The surface this binder covers is a face of beta strands, together with a loop linking two of them, on a HicA family toxin from a type II toxin-antitoxin system of a Deltaproteobacteria bacterium. The binder is an antibody Fv with a heavy chain (HC) and a light chain (LC).

Target sequence: MCVQRASGNQWKEAVRAFEKAGFRILRRKGSHCLLYKEGGALLIIPVHCAELKIGLLKKEIKKAGLTVEQFKKLL

Starting design: VH: EVQLVQSGAEVKKPGESLKISCKGSGYSLRSQYIGWVRQMPGKGLEWMGIIKLSDSKIRYSPSFQGQVTISADKSISTAYLQWSSLKASDTAMYYCARHFNYFIFIDFWGQGTLVTVSS VL: DIQMTQSPSSLSASVGDRVTITCRASQSVGLLQNWYQQKPGKAPKLLIYAGIFDFSGVPSRFSGSGSGTDFTLTISSLQPEDFATYYCQQTASTYPTFGQGTKVEVK

Computed backbone of the complex, before any changes:
Amino acid sequence: MCVQRASGNQWKEAVRAFEKAGFRILRRKGSHCLLYKEGGALLIIPVHCAELKIGLLKKEIKKAGLTVEQFKKLL
Amino acid sequence: EVQLVQSGAEVKKPGESLKISCKGSGYSLRSQYIGWVRQMPGKGLEWMGIIKLSDSKIRYSPSFQGQVTISADKSISTAYLQWSSLKASDTAMYYCARHFNYFIFIDFWGQGTLVTVSS
Amino acid sequence: DIQMTQSPSSLSASVGDRVTITCRASQSVGLLQNWYQQKPGKAPKLLIYAGIFDFSGVPSRFSGSGSGTDFTLTISSLQPEDFATYYCQQTASTYPTFGQGTKVEVK
Repeated sequence: MCVQRASGNQWKEAVRAFEKAGFRILRRKGSHCLLYKEGGALLIIPVHCAELKIGLLKKEIKKAGLTVEQFKKLL
Repeated sequence: EVQLVQSGAEVKKPGESLKISCKGSGYSLRSQYIGWVRQMPGKGLEWMGIIKLSDSKIRYSPSFQGQVTISADKSISTAYLQWSSLKASDTAMYYCARHFNYFIFIDFWGQGTLVTVSS
Repeated sequence: DIQMTQSPSSLSASVGDRVTITCRASQSVGLLQNWYQQKPGKAPKLLIYAGIFDFSGVPSRFSGSGSGTDFTLTISSLQPEDFATYYCQQTASTYPTFGQGTKVEVK
């Protein structure tokens, strides 16, 4: 679930950070963007959200093999 | 055009060995993931395992670990499924299947190889 | 590991009907779930992946919904070529597993 409190593209920034970690966009459809990494996990990022829920983002960060600190450095 | 062509039907007796094949074409298989799916007569689909052709890294379903051998020859874009000693309960259709990555989805299936094991 | 249970096991329907098939996972799989169609004597083919994404070339009458443990495949207006068996599959655990299948038959 998205929080409609900030202007901007937090989901785009999150996608870019995952791309820096070696993920690629597989497909975007409706409110979801799929990312994958060769030999790795499939990530699913809600799009069109001003702010991602912390619980959802933490789960995707963990699935990517990153700590929250590592992810923040890619932003 | 992507194609997965499997070897022909087999009629075997219990205790015999068997190796069936799945040859891919229409793409480079060096970064392809080829899995195997069993379907017993009148039953559903069972995922058996997968091999990454470029490095021959294999992962098995626990139900099939030690029961079959998956292998590949990347020089001819071919994956194999092998039994050292067949049982009557191995009678089934066996599909090879191209996976997007290890476990994301199966986007292409071979035509199937029917293996019949009867005493 | 993760069990996928489909409901119903079979159903009878007529051309034009709206058909729904459900799949329940024994534990949460997020959106890491797929749907396949298999006609008699043929290999399966992918319809829906990652819970909600239609695969290339799949007619728009097929849609996937749900997340976590409960997933639904909907055929909005059944066509003659849609009589088949449908399988759900999870891909969240260390190896994927299929549901037992749902057969859609001519009424």

Every structure and binding outcome here is computed, and none is measured. Numbering runs sequentially along each chain rather than following an antibody scheme. Each round mutates the baseline, the best design so far, and is judged against it.

Problem: Say whether LC F53->S, in CDR-L2, raises predicted binding.

Solution: It doesn't; it lowers it sharply. The phenylalanine lies against target strand residues R27, K29, H32 and L34, and with serine the complex cannot be modelled reliably. A small polar side chain probably leaves this broad patch uncovered. The baseline stays.

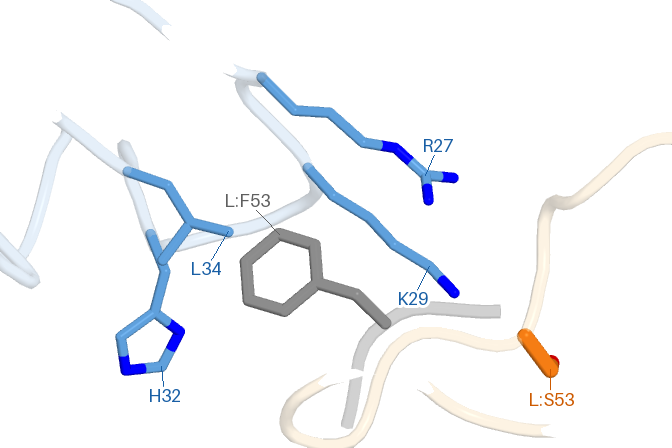
LC F53->S, laid onto the earlier design's pose near target R27, K29, H32 and L34, with the old side chain gray, the new one orange and target residues blue. Throughout, dashed lines are the polar contacts of just the one model drawn; some don't hold up in repeat predictions, and the text doesn't count them.

Problem: Any predicted binding penalty from combining HC K52->Y, HC N101->S, HC Y102->K and LC D54->E?

Solution: Yes, a penalty. In the baseline, HC K52 of CDR-H2 forms a salt bridge with target E38. In CDR-H3, N101 hydrogen-bonds to the backbone of target K37, G39 and G40, and Y102 rests on G39. LC D54 pairs with target R27 and K29. The variant has no trustworthy pose, so no single mutation can be blamed, and all are dropped.

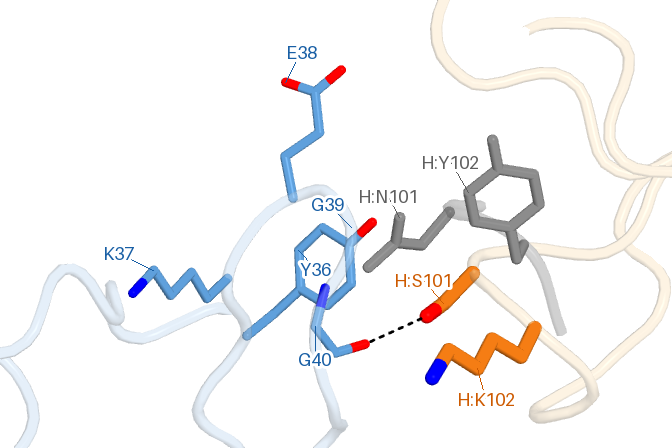
HC N101->S and Y102->K beside target Y36 through G40.

Problem: Does LC A92->D, in CDR-L3, cost us anything in predicted binding?

Solution: No, it gains binding. The alanine makes no consistent contact, whereas the aspartate grazes K59 on a target helix, and LC L31 now packs against target H32. Attraction between the new acid and the lysine is a plausible reason, though so light a touch is thin evidence. This becomes the baseline.

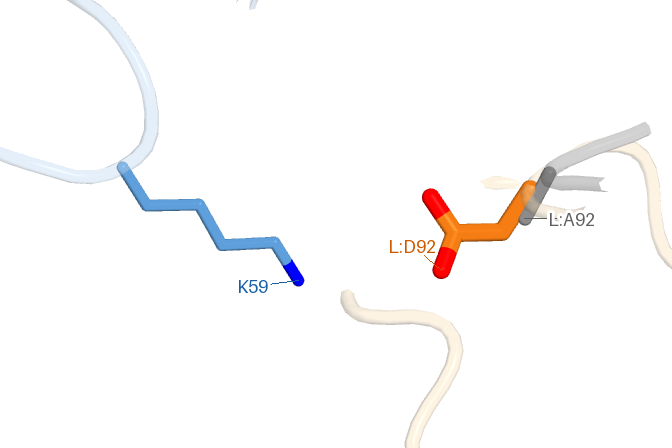
LC A92->D with target K59.

Problem: Quick check on LC D54->S, in CDR-L2: predicted gain, loss, or wash?

Solution: Wash. Serine gives up the salt bridges to target R27 and K29 but keeps the backbone hydrogen bond to R27. Elsewhere, HC K52 picks up a salt bridge to target E38. The charge at LC 54 seems dispensable, perhaps because water weakens exposed ion pairs. The baseline keeps D54.

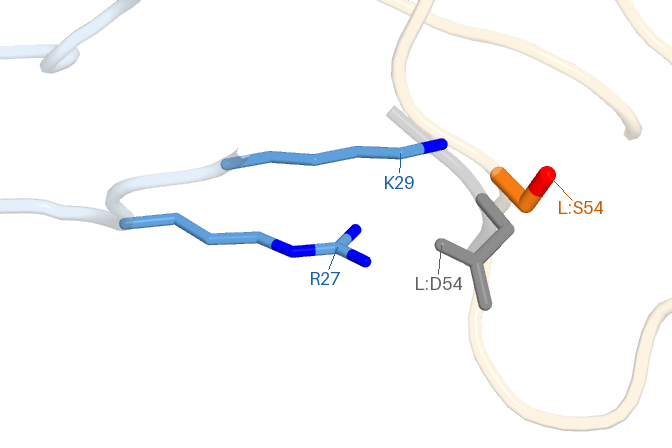
LC D54->S with target R27 and K29.

Problem: Say whether HC F100->L, in CDR-H3, improves modelled binding.

Solution: It doesn't; it lowers it greatly. The phenylalanine packs against target L26 and Y36, and the leucine variant finds no dependable pose. Leucine is also hydrophobic, so the ring's size and flat shape probably matter here. F100 stays.

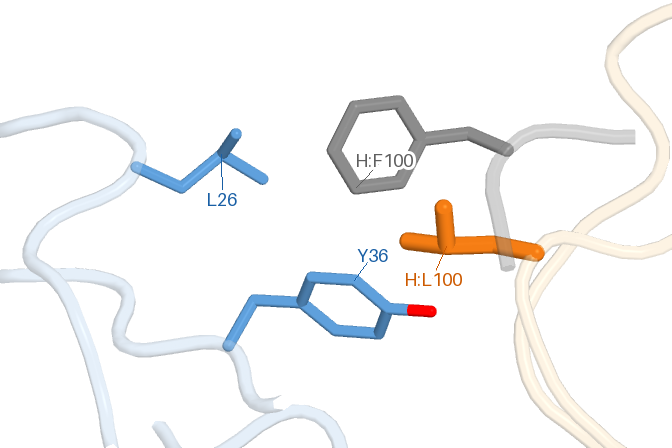
HC F100->L with target L26 and Y36.

Problem: Any predicted penalty from HC Y102->F, in CDR-H3?

Solution: Yes, a penalty. Tyrosine rests on target G39, while phenylalanine holds no lasting contact. HC Y33 also loses its hydrogen bonds to target E38 and G39, and HC N101 trades its bond to the K37 backbone for contact with target Y36. Removing the hydroxyl appears to shift how the heavy chain meets the target loop. The mutation is dropped.

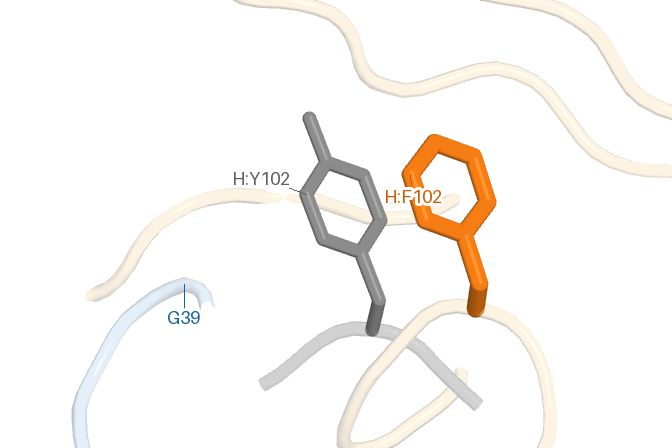
HC Y102->F with target G39.

Problem: Does LC Y49->E, in the framework next to CDR-L2, cost us any predicted binding?

Solution: Yes, a great deal is lost. The tyrosine covers target L34, and with glutamate no reliable pose emerges. Although target R27 is nearby, an acid is probably a poor substitute for a broad ring against a leucine. Y49 stays.

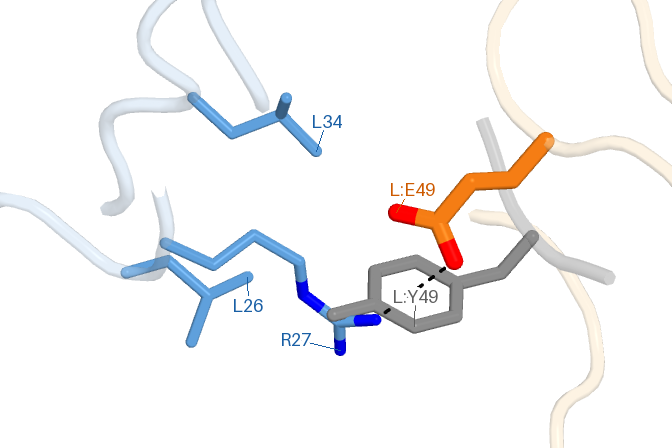
LC Y49->E with target L26, R27 and L34.

Problem: Quick check on HC N101->S with LC Q33->L, I52->S and D54->E: predicted gain, loss, or wash?

Solution: Loss. HC S101 keeps only the hydrogen bond to the target G40 backbone, and HC Y102 slips off G39. LC S52 retains a backbone bond to target K29 but loses the isoleucine's packing on H32. LC E54 reproduces the aspartate's contacts, and LC 33 has no regular contact either way. The thinner hold on the loop may contribute, but no mutation is isolated. None is kept.

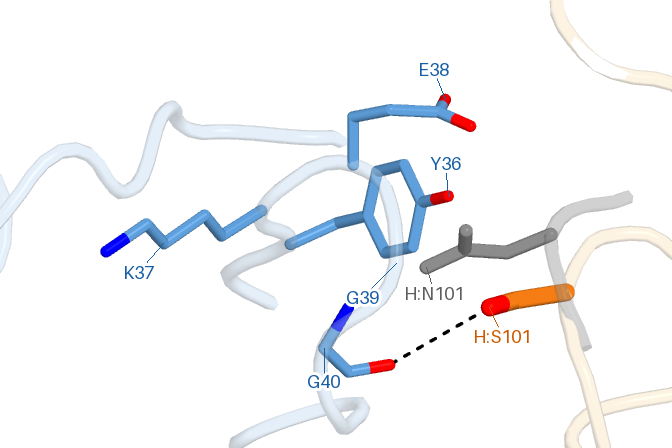
HC N101->S beside target Y36 through G40.

Problem: Say whether LC F53->L, in CDR-L2, raises predicted binding.

Solution: It doesn't; it falls steeply. The baseline ring spans target R27, R28, K29, H32 and L34, and leucine, like serine, yields no credible pose. Hydrophobicity alone seems insufficient, and a wide, flat face likely fits best against these long side chains. F53 stays.

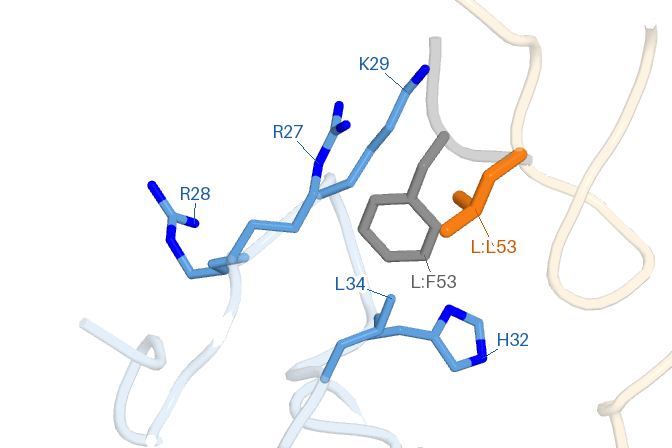
LC F53->L with target R27, R28, K29, H32 and L34.

Problem: Any predicted penalty from the framework mutation LC Y49->L?

Solution: Yes, a large one. Leucine might seem a natural partner for target L34, which the tyrosine packs against, yet the complex cannot be placed with confidence. Since both an acid and an aliphatic residue fare badly, the position probably depends on tyrosine's shape and reach. The baseline is unchanged.

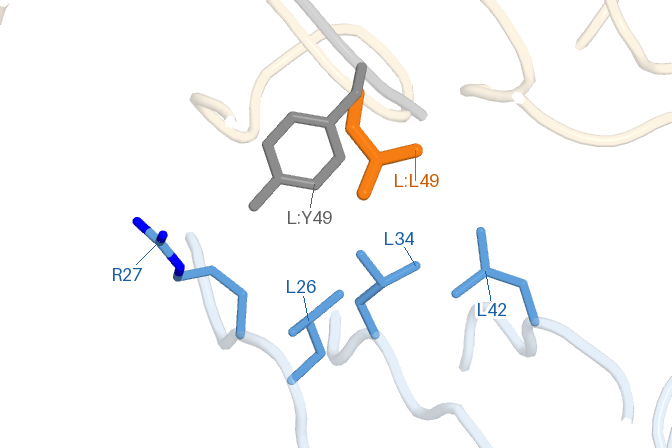
LC Y49->L with target L26, R27, L34 and L42.

Problem: Does LC L32->Y, in CDR-L1, together with LC D54->E cost us any predicted binding?

Solution: No, it gains binding. Leucine touches only target L42. Tyrosine instead packs against target I44, K59 and K63 and hydrogen-bonds to E60 and the I44 backbone, bridging strand and helix. LC A50 gains packing on target I44, and LC D92 on K59, while HC Y33 and N101 lose hydrogen bonds to the target loop. LC E54 keeps the aspartate's contacts, so the tyrosine is the likelier cause, though it is not tested alone. Both enter the baseline.

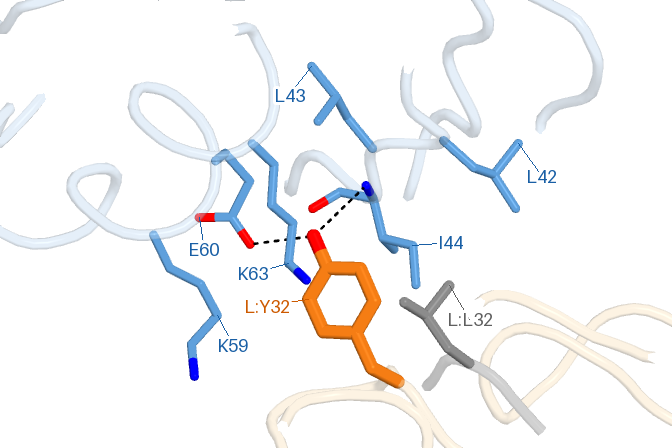
LC L32->Y with target L42, L43, I44, K59, E60 and K63.

Problem: Quick check on HC Y102->K, F103->Y and I104->S, in CDR-H3, plus LC I52->S: predicted gain, loss, or wash?

Solution: Gain. In the baseline, HC 102 and 103 have no consistent contact. Now K102 pairs its backbone with that of target G40 and L42, much as neighbouring strands do, and packs on A41. Y103 lies against target A41 and K63, and S104 still touches L42. HC Y33 and K52 gain bonds to the target G39 backbone. LC S52 lets go of target H32 but keeps its backbone bond to K29.

The reseated CDR-H3 plausibly explains the gain, but the credit belongs to the set. HC Y102->K and LC I52->S each appear in an earlier losing combination, which shows how little a group says about one member. All four carry forward.

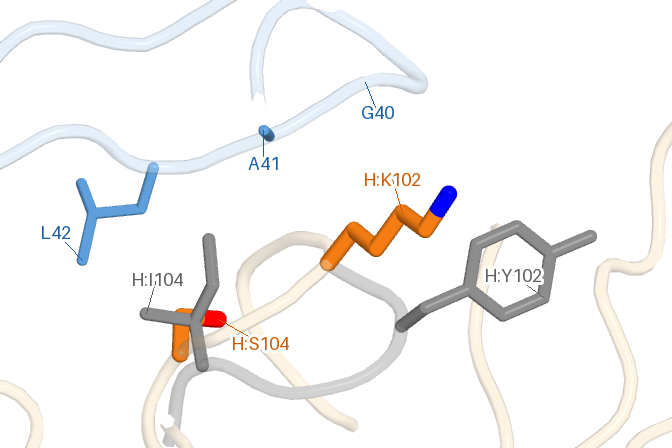
HC Y102->K and I104->S with target G40, A41 and L42, the old binder laid onto the new pose.

Problem: Say whether LC T91->E, in CDR-L3, raises predicted binding.

Solution: It doesn't; it lowers it. Threonine skims target K63, and glutamate skims K63 and L42 without forming a salt bridge. HC K52 loses its bond to target G39 and HC N101 loses its hold on A41, although HC K102 gains packing on G40. A charge beside the hydrophobic L42 may unsettle the fit. T91 stays.

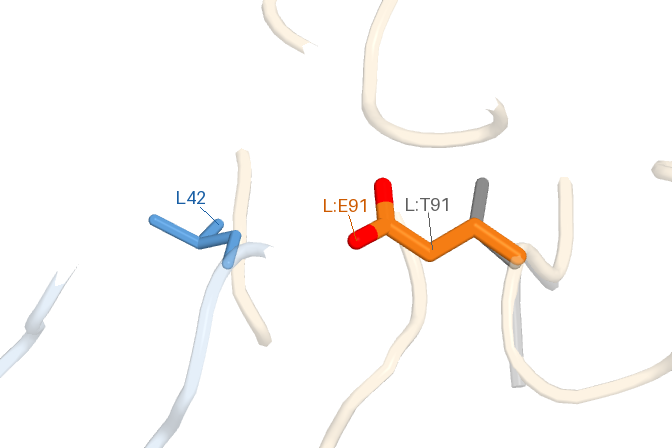
LC T91->E with target L42.

Problem: Any predicted penalty from HC N101->D and Y103->F with LC G30->Y and F53->I?

Solution: Yes, a heavy one. HC D101 packs on target Y36 and A41 but lacks the asparagine's backbone bonds, and HC F103 keeps target K63 but leaves A41. HC K102 also loses its pairing with target G40. LC Y30 adds contacts with target I44 and L56, while LC I53 gives up R28 and H32. Earlier rounds make the lost ring at LC 53 a strong suspect, though the others may share the blame. All are dropped.

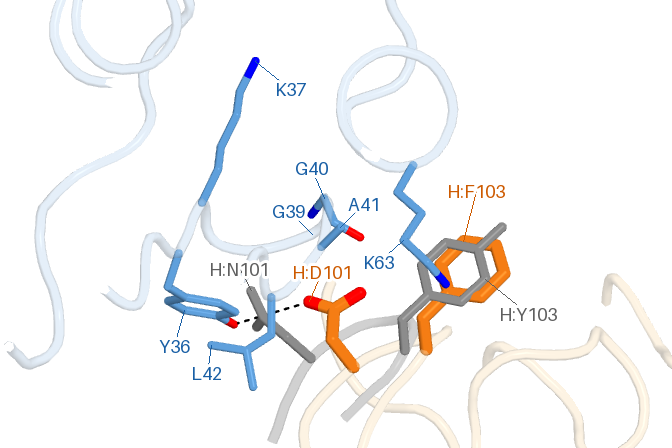
HC N101->D and Y103->F with target Y36, K37, G39 through L42, and K63.

Problem: Does HC N101->A, in CDR-H3, cost us any predicted binding?

Solution: No, it gains binding. The asparagine's hydrogen bonds to the backbone of target K37, G40 and A41 go, and alanine nestles against Y36, A41 and L42. HC Y33 gains a bond to target G40 and HC K102 packs on it, while LC D92 loses packing on K59. With CDR-H3 reseated, a small nonpolar residue seems to suit this spot better than a polar one. This is the new baseline.

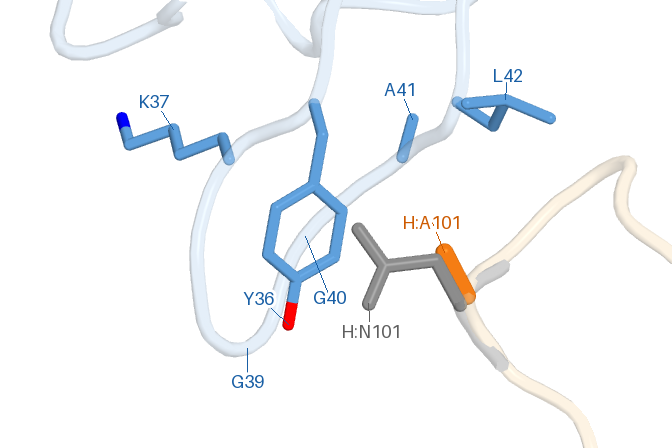
HC N101->A with target Y36, K37 and G39 through L42.

Problem: Quick check on HC Y33->F, in CDR-H1: predicted gain, loss, or wash?

Solution: Wash. The hydrogen bonds to the backbone of target G39 and G40 disappear, but the ring still rests on G39. Those bonds apparently add little, perhaps because water can replace them. The baseline keeps Y33.

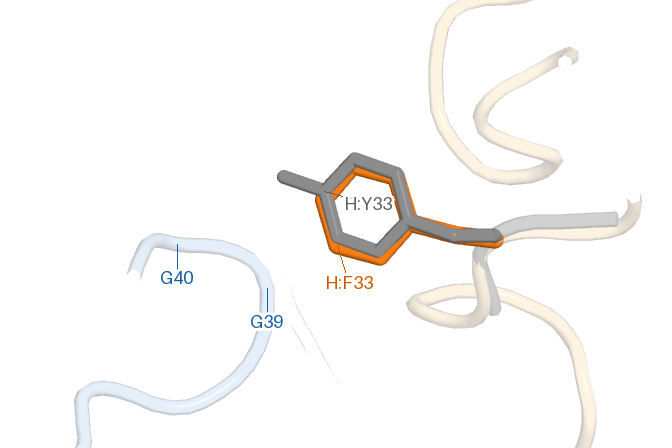
HC Y33->F with target G39 and G40.

Problem: Say whether HC Y33->F together with LC G30->D, in CDR-L1, raises predicted binding.

Solution: It doesn't; binding is flat. HC F33 again keeps the packing on target G39 without the hydrogen bonds. Where glycine has no stable contact, LC D30 forms a salt bridge to target K59 but also sits near E60, so attraction and repulsion may cancel. Neither mutation is kept.

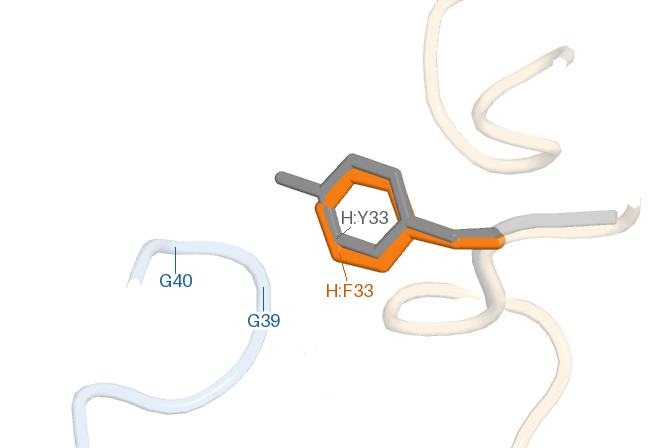
HC Y33->F with target G39 and G40.

The best design is therefore the baseline set by HC N101->A. It carries HC N101->A, Y102->K, F103->Y and I104->S, and LC L32->Y, I52->S, D54->E and A92->D. Its interface is modelled with confidence, and its predicted binding is far better than the starting design's.

Final design: VH: EVQLVQSGAEVKKPGESLKISCKGSGYSLRSQYIGWVRQMPGKGLEWMGIIKLSDSKIRYSPSFQGQVTISADKSISTAYLQWSSLKASDTAMYYCARHFAKYSFIDFWGQGTLVTVSS VL: DIQMTQSPSSLSASVGDRVTITCRASQSVGLYQNWYQQKPGKAPKLLIYAGSFEFSGVPSRFSGSGSGTDFTLTISSLQPEDFATYYCQQTDSTYPTFGQGTKVEVK

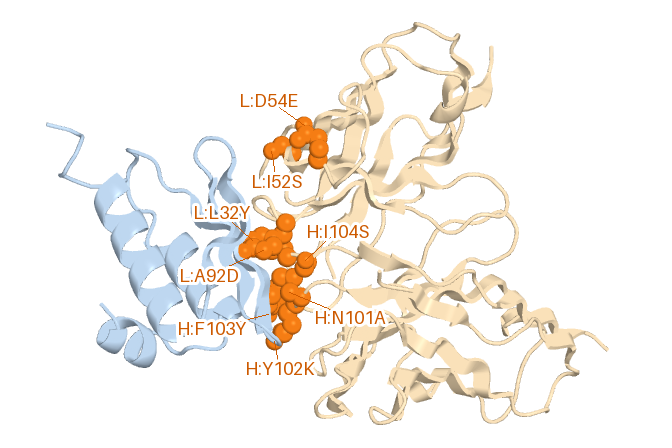
The whole final complex, with the target pale blue, the binder pale orange and side chains that differ from the start as orange spheres.

Against this target, the predictions favor aromatic rings on the strand face: LC F53 across target R27 to K29 and L34, LC Y49 on L34, and HC F100 on L26 and Y36. Every replacement tried at these positions, even leucine, comes with a large predicted loss.

Along target G40 to L42, they favor a close-fitting CDR-H3, with a small nonpolar residue at HC 101 and backbone pairing from HC 102. Toward the helix, they favor an acid at LC 92 near target K59 and K63. They also favor designs with a tyrosine at LC 32 reaching target I44 and E60, although that residue, like those at HC 102 to 104, arrives with other mutations.

The charge at LC 54 and the hydroxyl at HC 33 appear optional. The predictions argue against an acid at LC 91 beside target L42, and show no benefit from one at LC 30, where target E60 lies close by.